Q: The target is a putative PhzA/B-like protein from Stappiaceae.

Target sequence: MTTQQPQLTDFAALLRKALGDALKPGSETLLDMVCDEIVFEFPYAPEGAIRRLDGKAALARYLPRVGKLVSLHTLALHQVTANADHSRFVVEFSCTGESKVTASRYDQDYISVIELRDGLISTYKDYWNPLVVLAAAGSTESLRQILQNEMQDER

Starting binder: NFFRYSSKVNALLFILYMFLGASEDPYENIRRAAKFILIHYDILAKANGFKDLEEFREALEEAVKAVAEEEGLDEEELMEIAEELIEEIRKKLQ

The predicted pose of the binder on its target:
């Protein structure tokens, strides 16, 4: 997790701000904030993609791979909503960035639904726009070319 | 080092790399990526502008060779996975 440390540091800082006193003091990294049995989900992932990571070890294995694909430039926290005992949060935030694969823009809007147990994240549902991820792979330009070709053929 | 490849190859590399953190077994990770590609072949082919299965096969083979080089994996084993994927796509298109 070496080349993505600043990005994960910024994300951890955003989560500390969003979760506030509900989060165990001294949690510096995302991995410090989660319990060993964390369930990390990607509910909008398409069929066949990774939809769920079970456990801190799985999350630790996954995070470095994401950093090889995208560079994040800014993170902005927009809204935090919590239930009465602060055991469940809905966090709305966004990023700007770019694909390391294509240099295309990666501007994503996130909703994270987070449950806490004993001051640690026990469930994290990471909602993002899958079309933004597809664009980051460069597919948007090819799709535009296909649509132009299809319109010509149907004449 | 994605800048060495065409956009079509890079799209497949992006997918392959999405799966490499899924488990401790990199060959199983690539098999999972291949299954994902099979499920979504029609959309991926149209979105990336592949004219036919042959063009897709060429890009896929270049992508798995790149993964083998970058990740220190057995190229022959990754090519076998790619060949199996192509055969499954061919069956799906029939």
């Amino acid at each position: 997790m070496t080349t993505q440390q600043p990005q994960l540091t910024d994300f951890a800082a955003l989560l500390r701000k969003a979760l506030g006193d509900a989060l165990k003091p001294g949690s510096e990294t995302l991995l410090d904030m989660v319990c060993d049995e964390i369930v990390f989900e990607f509910p909008y992932a398409p069929e066949g993609a990774i939809r769920r990571l079970d456990g801190k070890a799985a999350l630790a294995r996954y995070l470095p791979r994401v950093g090889k694909l995208v560079s994040l430039h800014t993170l902005a926290l927009h809204q935090v909503t919590a239930n009465a005992d602060h055991s469940r949060f809905v966090v709305e935030f966004s990023c700007t960035g770019e694909s390391k694969v294509t240099a295309s823009r990666y501007d994503q809007d996130y909703i994270s639904v987070i449950e806490l147990r004993d001051g640690l994240i026990s469930t994290y549902k990471d909602y993002w726009n899958p079309l933004v991820v597809l664009a980051a792979a460069g597919s948007t330009e090819s799709l535009r070319q296909i649509l132009q070709n299809e319109m010509q053929d149907e004449r | 080092n994605f800048f060495r490849y065409s956009s079509k190859v890079n799209a497949l590399l992006f997918i392959l790399y999405m799966f490499l953190g899924a488990s401790e077994d990199p060959y199983e990770n690539i098999r999972r990526a291949a299954k994902f590609i099979l499920i979504h072949y029609d959309i991926l082919a149209k979105a990336n502008g592949f004219k036919d299965l042959e063009e897709f096969r060429e890009a896929l083979e270049e992508a798995v060779k790149a993964v083998a080089e970058e990740e220190g994996l057995d190229e022959e084993e990754l090519m076998e996975i790619a060949e199996e994927l192509i055969e499954e796509i061919r069956k799906k298109l029939q």

A: All structures and binding effects here are computed, and none has been tested experimentally.

Q: What does swapping the binder's alanine 47 to glutamine do to its affinity?

A: Nothing meaningful; predicted affinity holds steady. Ala47, in helix 2, hydrogen-bonds through its backbone to target Ser142. Glutamine instead bonds to the target's Leu134 backbone and rests against Gly138, apparently an even trade. The starting binder remains the parent sequence, the best so far.

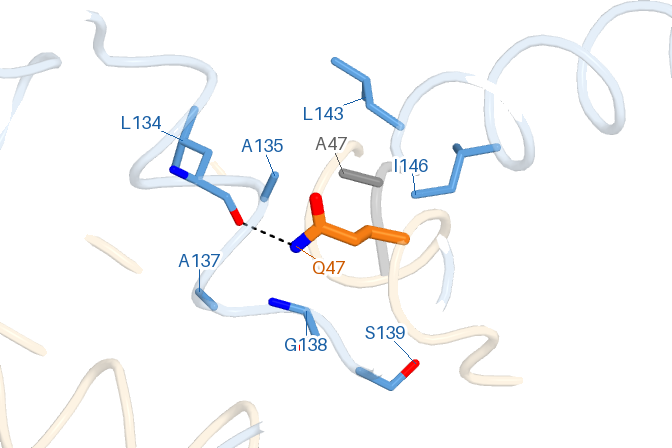
Alanine 47 to glutamine near target Leu134 and Gly138, with the old side chain gray, the new one orange and target residues blue. The close-ups each come from a single predicted structure, whose polar contacts are dashed; the description keeps to bonds found in a majority of the models.

Q: Is histidine 40 to asparagine a neutral change for binding?

A: No, it's predicted to be highly detrimental. His40, in helix 2, lies against target Glu47 and hydrogen-bonds to its backbone. With asparagine, no reliable binding arrangement emerges. The shorter side chain may fail to reach that loop.

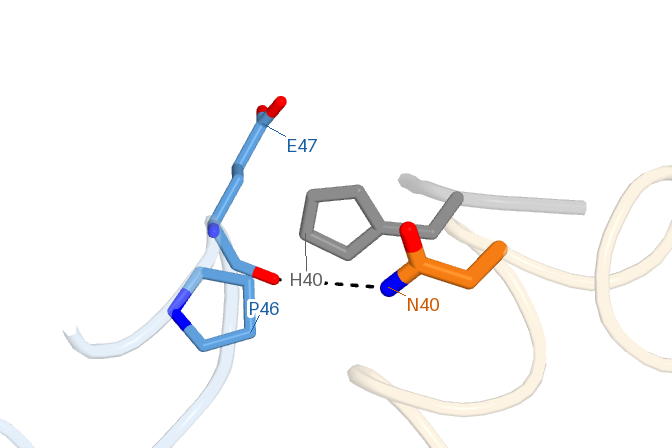
Histidine 40 to asparagine near target Pro46 and Glu47.

Q: Would phenylalanine 36 to isoleucine make the binder better?

A: Probably not; it looks far worse in the model. Phe36, in helix 2, covers the target's Pro46, Gly48 and Ala49, and the candidate has no dependable placement. Isoleucine is also hydrophobic, but probably cannot cover this loop as a flat ring does.

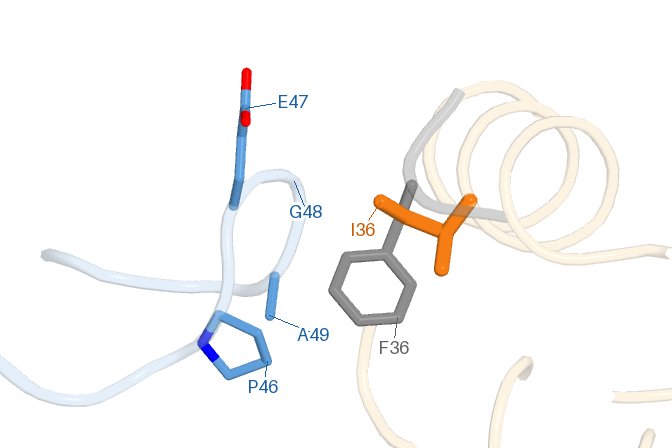
Phenylalanine 36 to isoleucine beside target Pro46, Gly48 and Ala49.

Q: How does phenylalanine 36 to asparagine rank against the parent sequence?

A: Far below it in predicted binding, again with no trustworthy complex. Small, polar asparagine offers neither the ring's breadth nor its nonpolar face, which suggests that this loop needs an aromatic partner.

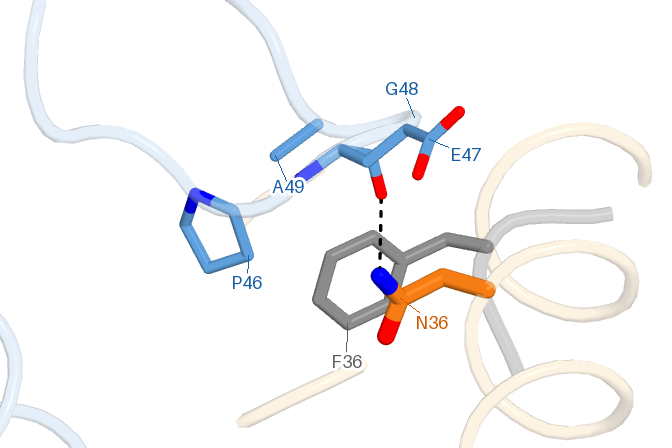
Phenylalanine 36 to asparagine beside target residues Pro46 through Ala49.

Q: Is binding lost with asparagine 10 to histidine, alanine 45 to lysine and alanine 47 to asparagine together?

A: Yes, predicted binding declines sharply. In the parent sequence, Asn10 in helix 1 touches target Val101, while in helix 2 Ala45 has no consistent partner and Ala47 bonds to target Ser142. The candidate cannot be placed reliably, and no single swap can be blamed.

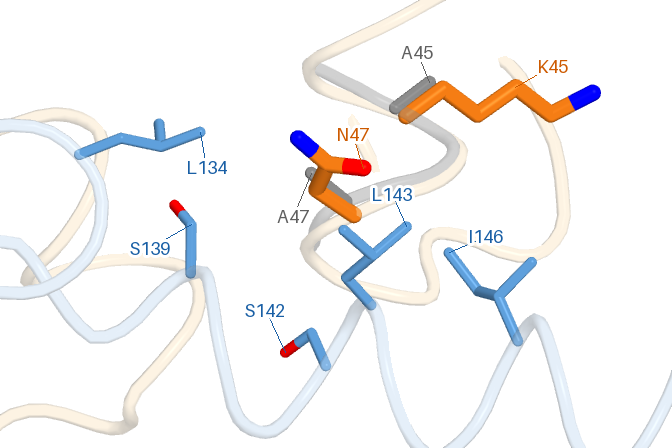
Alanine 47 to asparagine and alanine 45 to lysine, overlaid on the parent sequence's pose near target Leu134, Ser142 and Ile146.

Q: I'm deciding whether to order alanine 47 to methionine. Does it bind better or worse?

A: Better; predicted binding improves. Methionine keeps the backbone bond to target Ser142 and reaches Leu134 and Ile146. Its long, nonpolar side chain plausibly suits those hydrophobic residues better than short alanine or polar glutamine. This candidate becomes the parent sequence.

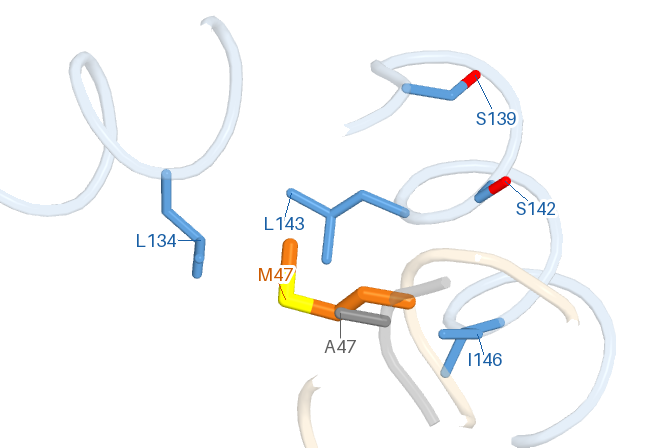
Alanine 47 to methionine near target Leu134, Ser142 and Ile146.

Q: What does phenylalanine 14 to tyrosine do to affinity?

A: It lowers predicted affinity. In helix 1, either ring sits among the target's Leu69, Val101, Ala136 and Ala137, so the added hydroxyl may be unwelcome in these nonpolar surroundings. Contacts also shift elsewhere, and binder Met47 loses its bond to target Ser142.

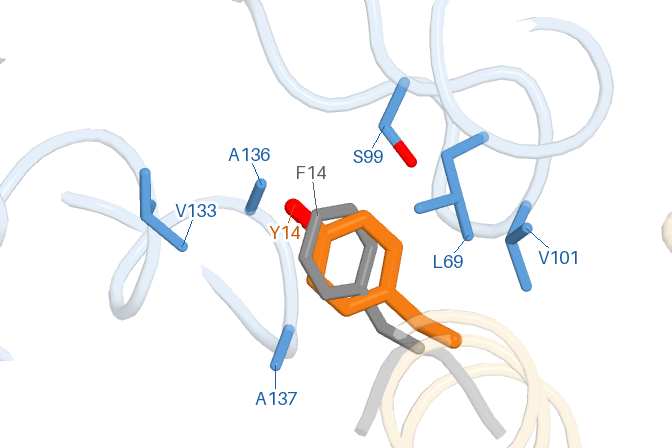
Phenylalanine 14 to tyrosine among target Leu69, Val101, Ala136 and Ala137.

Q: Is isoleucine 15 to phenylalanine neutral?

A: No, it's predicted to be beneficial. Ile15, in helix 1, has no lasting target contact, whereas the ring reaches the target's Leu134 and Ala137. Neighboring Phe14 also gains target Val133. This extra hydrophobic packing may outweigh contacts lost elsewhere. The swap joins Met47 in the parent sequence.

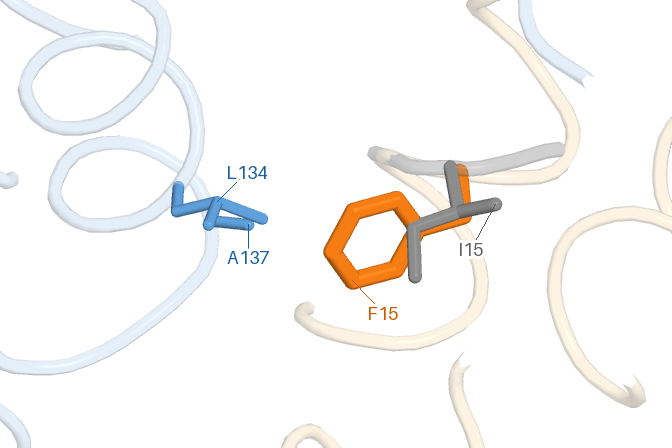
Isoleucine 15 to phenylalanine near target Leu134 and Ala137.

Q: Would combining phenylalanine 2 to methionine, serine 7 to proline and phenylalanine 15 to asparagine improve the binder?

A: Probably, yes; predicted binding is stronger. In the binder's opening loop, Phe2 lies against the target's Lys100 and Val101. Met2 meets target Lys68 instead, and binder Phe3 takes over the vacated surface. Binder Met18 gains a backbone bond to target Tyr62. Position 7, in helix 1, stays off the target, and Asn15 gives up the ring's contacts, so Phe15 is dispensable here. No swap can be credited alone, and all three enter the parent sequence.

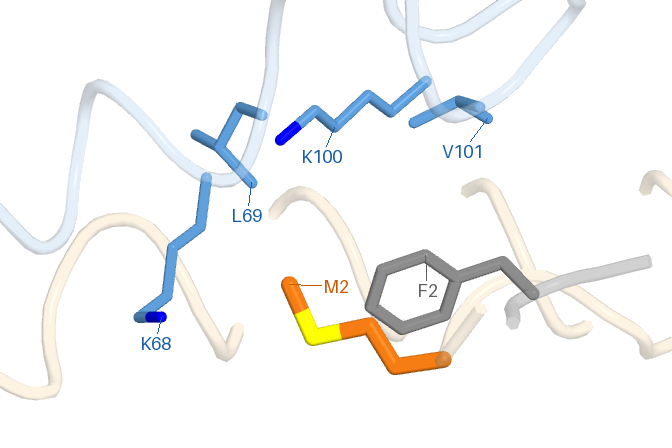
Phenylalanine 2 to methionine near target Lys68, Lys100 and Val101.

Q: Where does alanine 45 to valine rank?

A: Level with the parent sequence in predicted binding. Neither side chain at this helix 2 position consistently touches the target, so the added bulk probably has nothing to engage. Alanine stays.

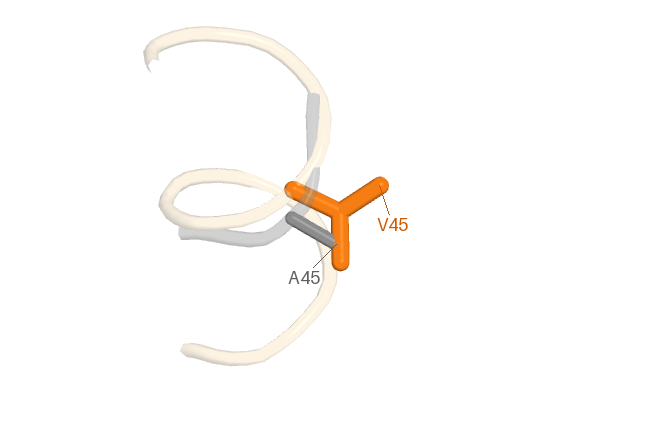
Alanine 45 to valine, with no target residue close enough to draw.

Q: Is binding lost with tyrosine 17 to phenylalanine?

A: No, it's predicted to be preserved. Tyr17, in helix 1, only grazes target Leu69, while phenylalanine settles against both Lys68 and Leu69. Binder Met18 loses its bond to target Tyr62, perhaps canceling that gain. Tyrosine stays.

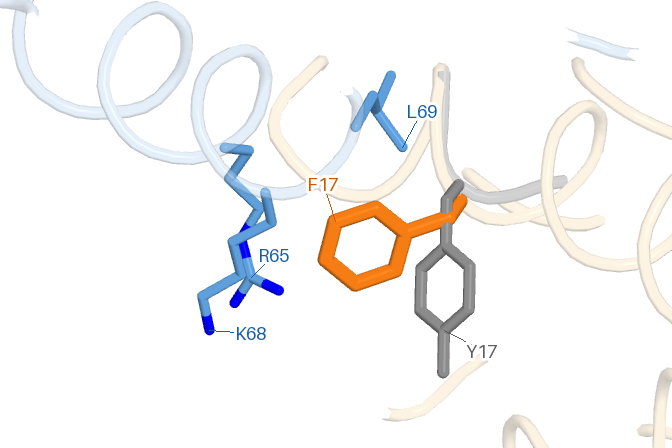
Tyrosine 17 to phenylalanine near target Lys68 and Leu69.

Q: If I order phenylalanine 14 to methionine, should I expect better or worse binding?

A: Much worse; predicted binding drops steeply. Methionine keeps the target's Leu69, Val101 and Ala137 but loses Val133 and Ala136, and backbone bonds to target Arg61 and Tyr62 disappear. Taken with the tyrosine result, this suggests the site wants both a ring's shape and a nonpolar edge.

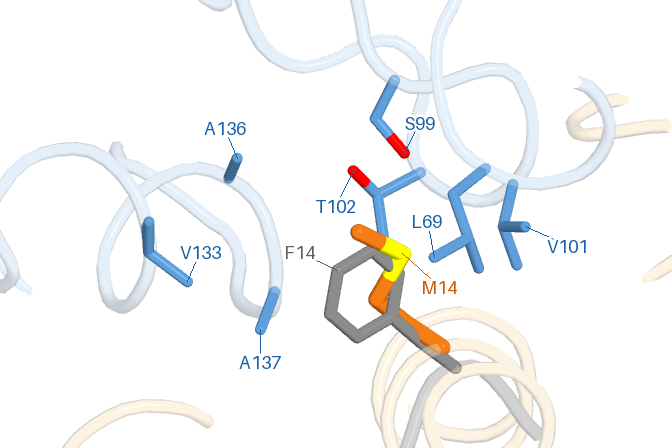
Phenylalanine 14 to methionine among target Leu69, Val101, Val133, Ala136 and Ala137.

Q: What does alanine 22 to proline do to affinity?

A: It greatly lowers predicted affinity. Ala22, in the loop after helix 1, touches target Ile50. Proline keeps that contact, adds target Leu53 and bonds through its backbone to target Arg61, while its neighbors bond to target Arg65. However, binder Phe19 loses the target's Gly48 and Ile50, and Met18 loses Tyr62. The contacts alone don't explain so large a drop; rigid proline may distort the loop.

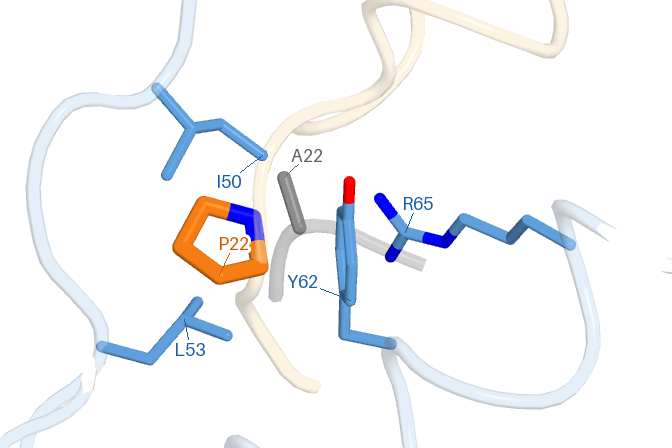
Alanine 22 to proline near target Ile50, Leu53, Tyr62 and Arg65.

Q: Is phenylalanine 36 to tyrosine a neutral swap?

A: Yes, it's predicted to be neutral. Tyrosine still covers the target's Gly48 and Ala49, though it loses Pro46. Unlike isoleucine and asparagine, it keeps an aromatic ring, which seems to be what matters here. The parent sequence retains phenylalanine.

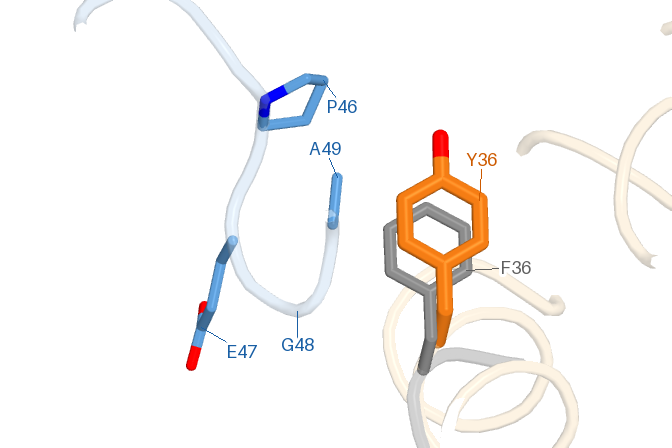
Phenylalanine 36 to tyrosine beside target Pro46, Gly48 and Ala49.

Q: Would arginine 32 to methionine make a better binder?

A: Probably not; predicted binding looks unchanged. Arg32, in helix 2, only brushes the target's Ala49 and Ile50, and methionine only brushes Gly48. Charge appears to matter little at this edge of the interface, and arginine stays.

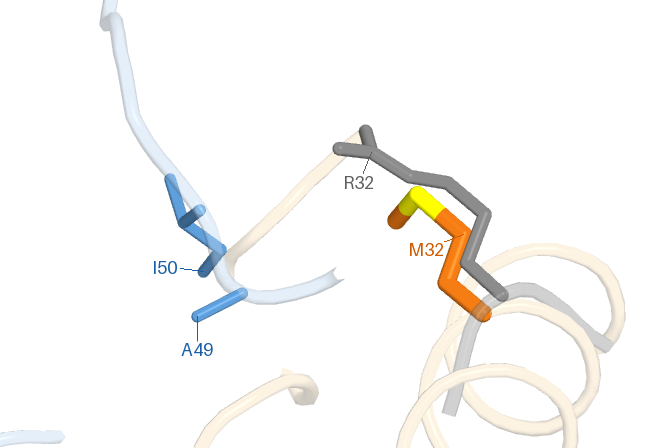
Arginine 32 to methionine near target Ala49 and Ile50.

Q: Which candidate is best overall?

A: The one carrying Met2, Pro7, Asn15 and Met47. It is predicted to bind far better than the starting binder, with a confidently modeled interface.

Final sequence: NMFRYSPKVNALLFNLYMFLGASEDPYENIRRAAKFILIHYDILAKMNGFKDLEEFREALEEAVKAVAEEEGLDEEELMEIAEELIEEIRKKLQ

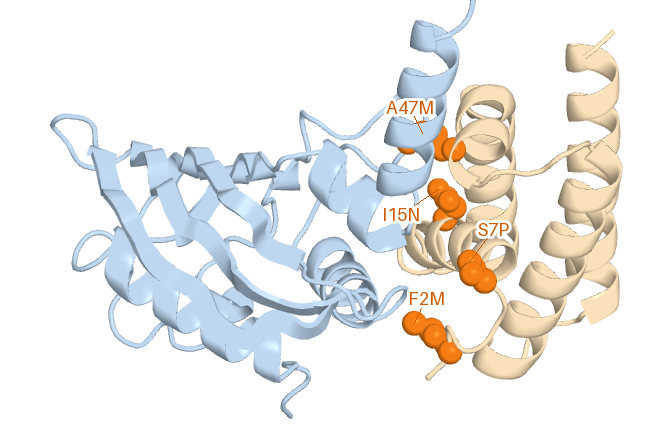
The final complex, with the target pale blue, the binder pale orange and side chains that differ from the start as orange spheres.

Q: What does this target want from a binder?

A: The predictions favor phenylalanine at binder position 14, among the target's Leu69, Val101, Val133, Ala136 and Ala137. They favor an aromatic ring at 36 over the target's Gly48 and Ala49, and histidine at 40 bonding to its Glu47 backbone. Position 47 does best with long, nonpolar methionine against the target's Leu134 and Ile146.

The modeled interface also uses binder Phe3 near target Val101, Phe19 on target Gly48 through Ile50, and a salt bridge from Glu71 to target Arg65, though none of these binder residues is varied here. The swaps tried singly at binder positions 17, 32 and 45 make little predicted difference. The predictions argue against tyrosine or methionine at 14, losing the ring at 36, asparagine at 40 and proline at 22.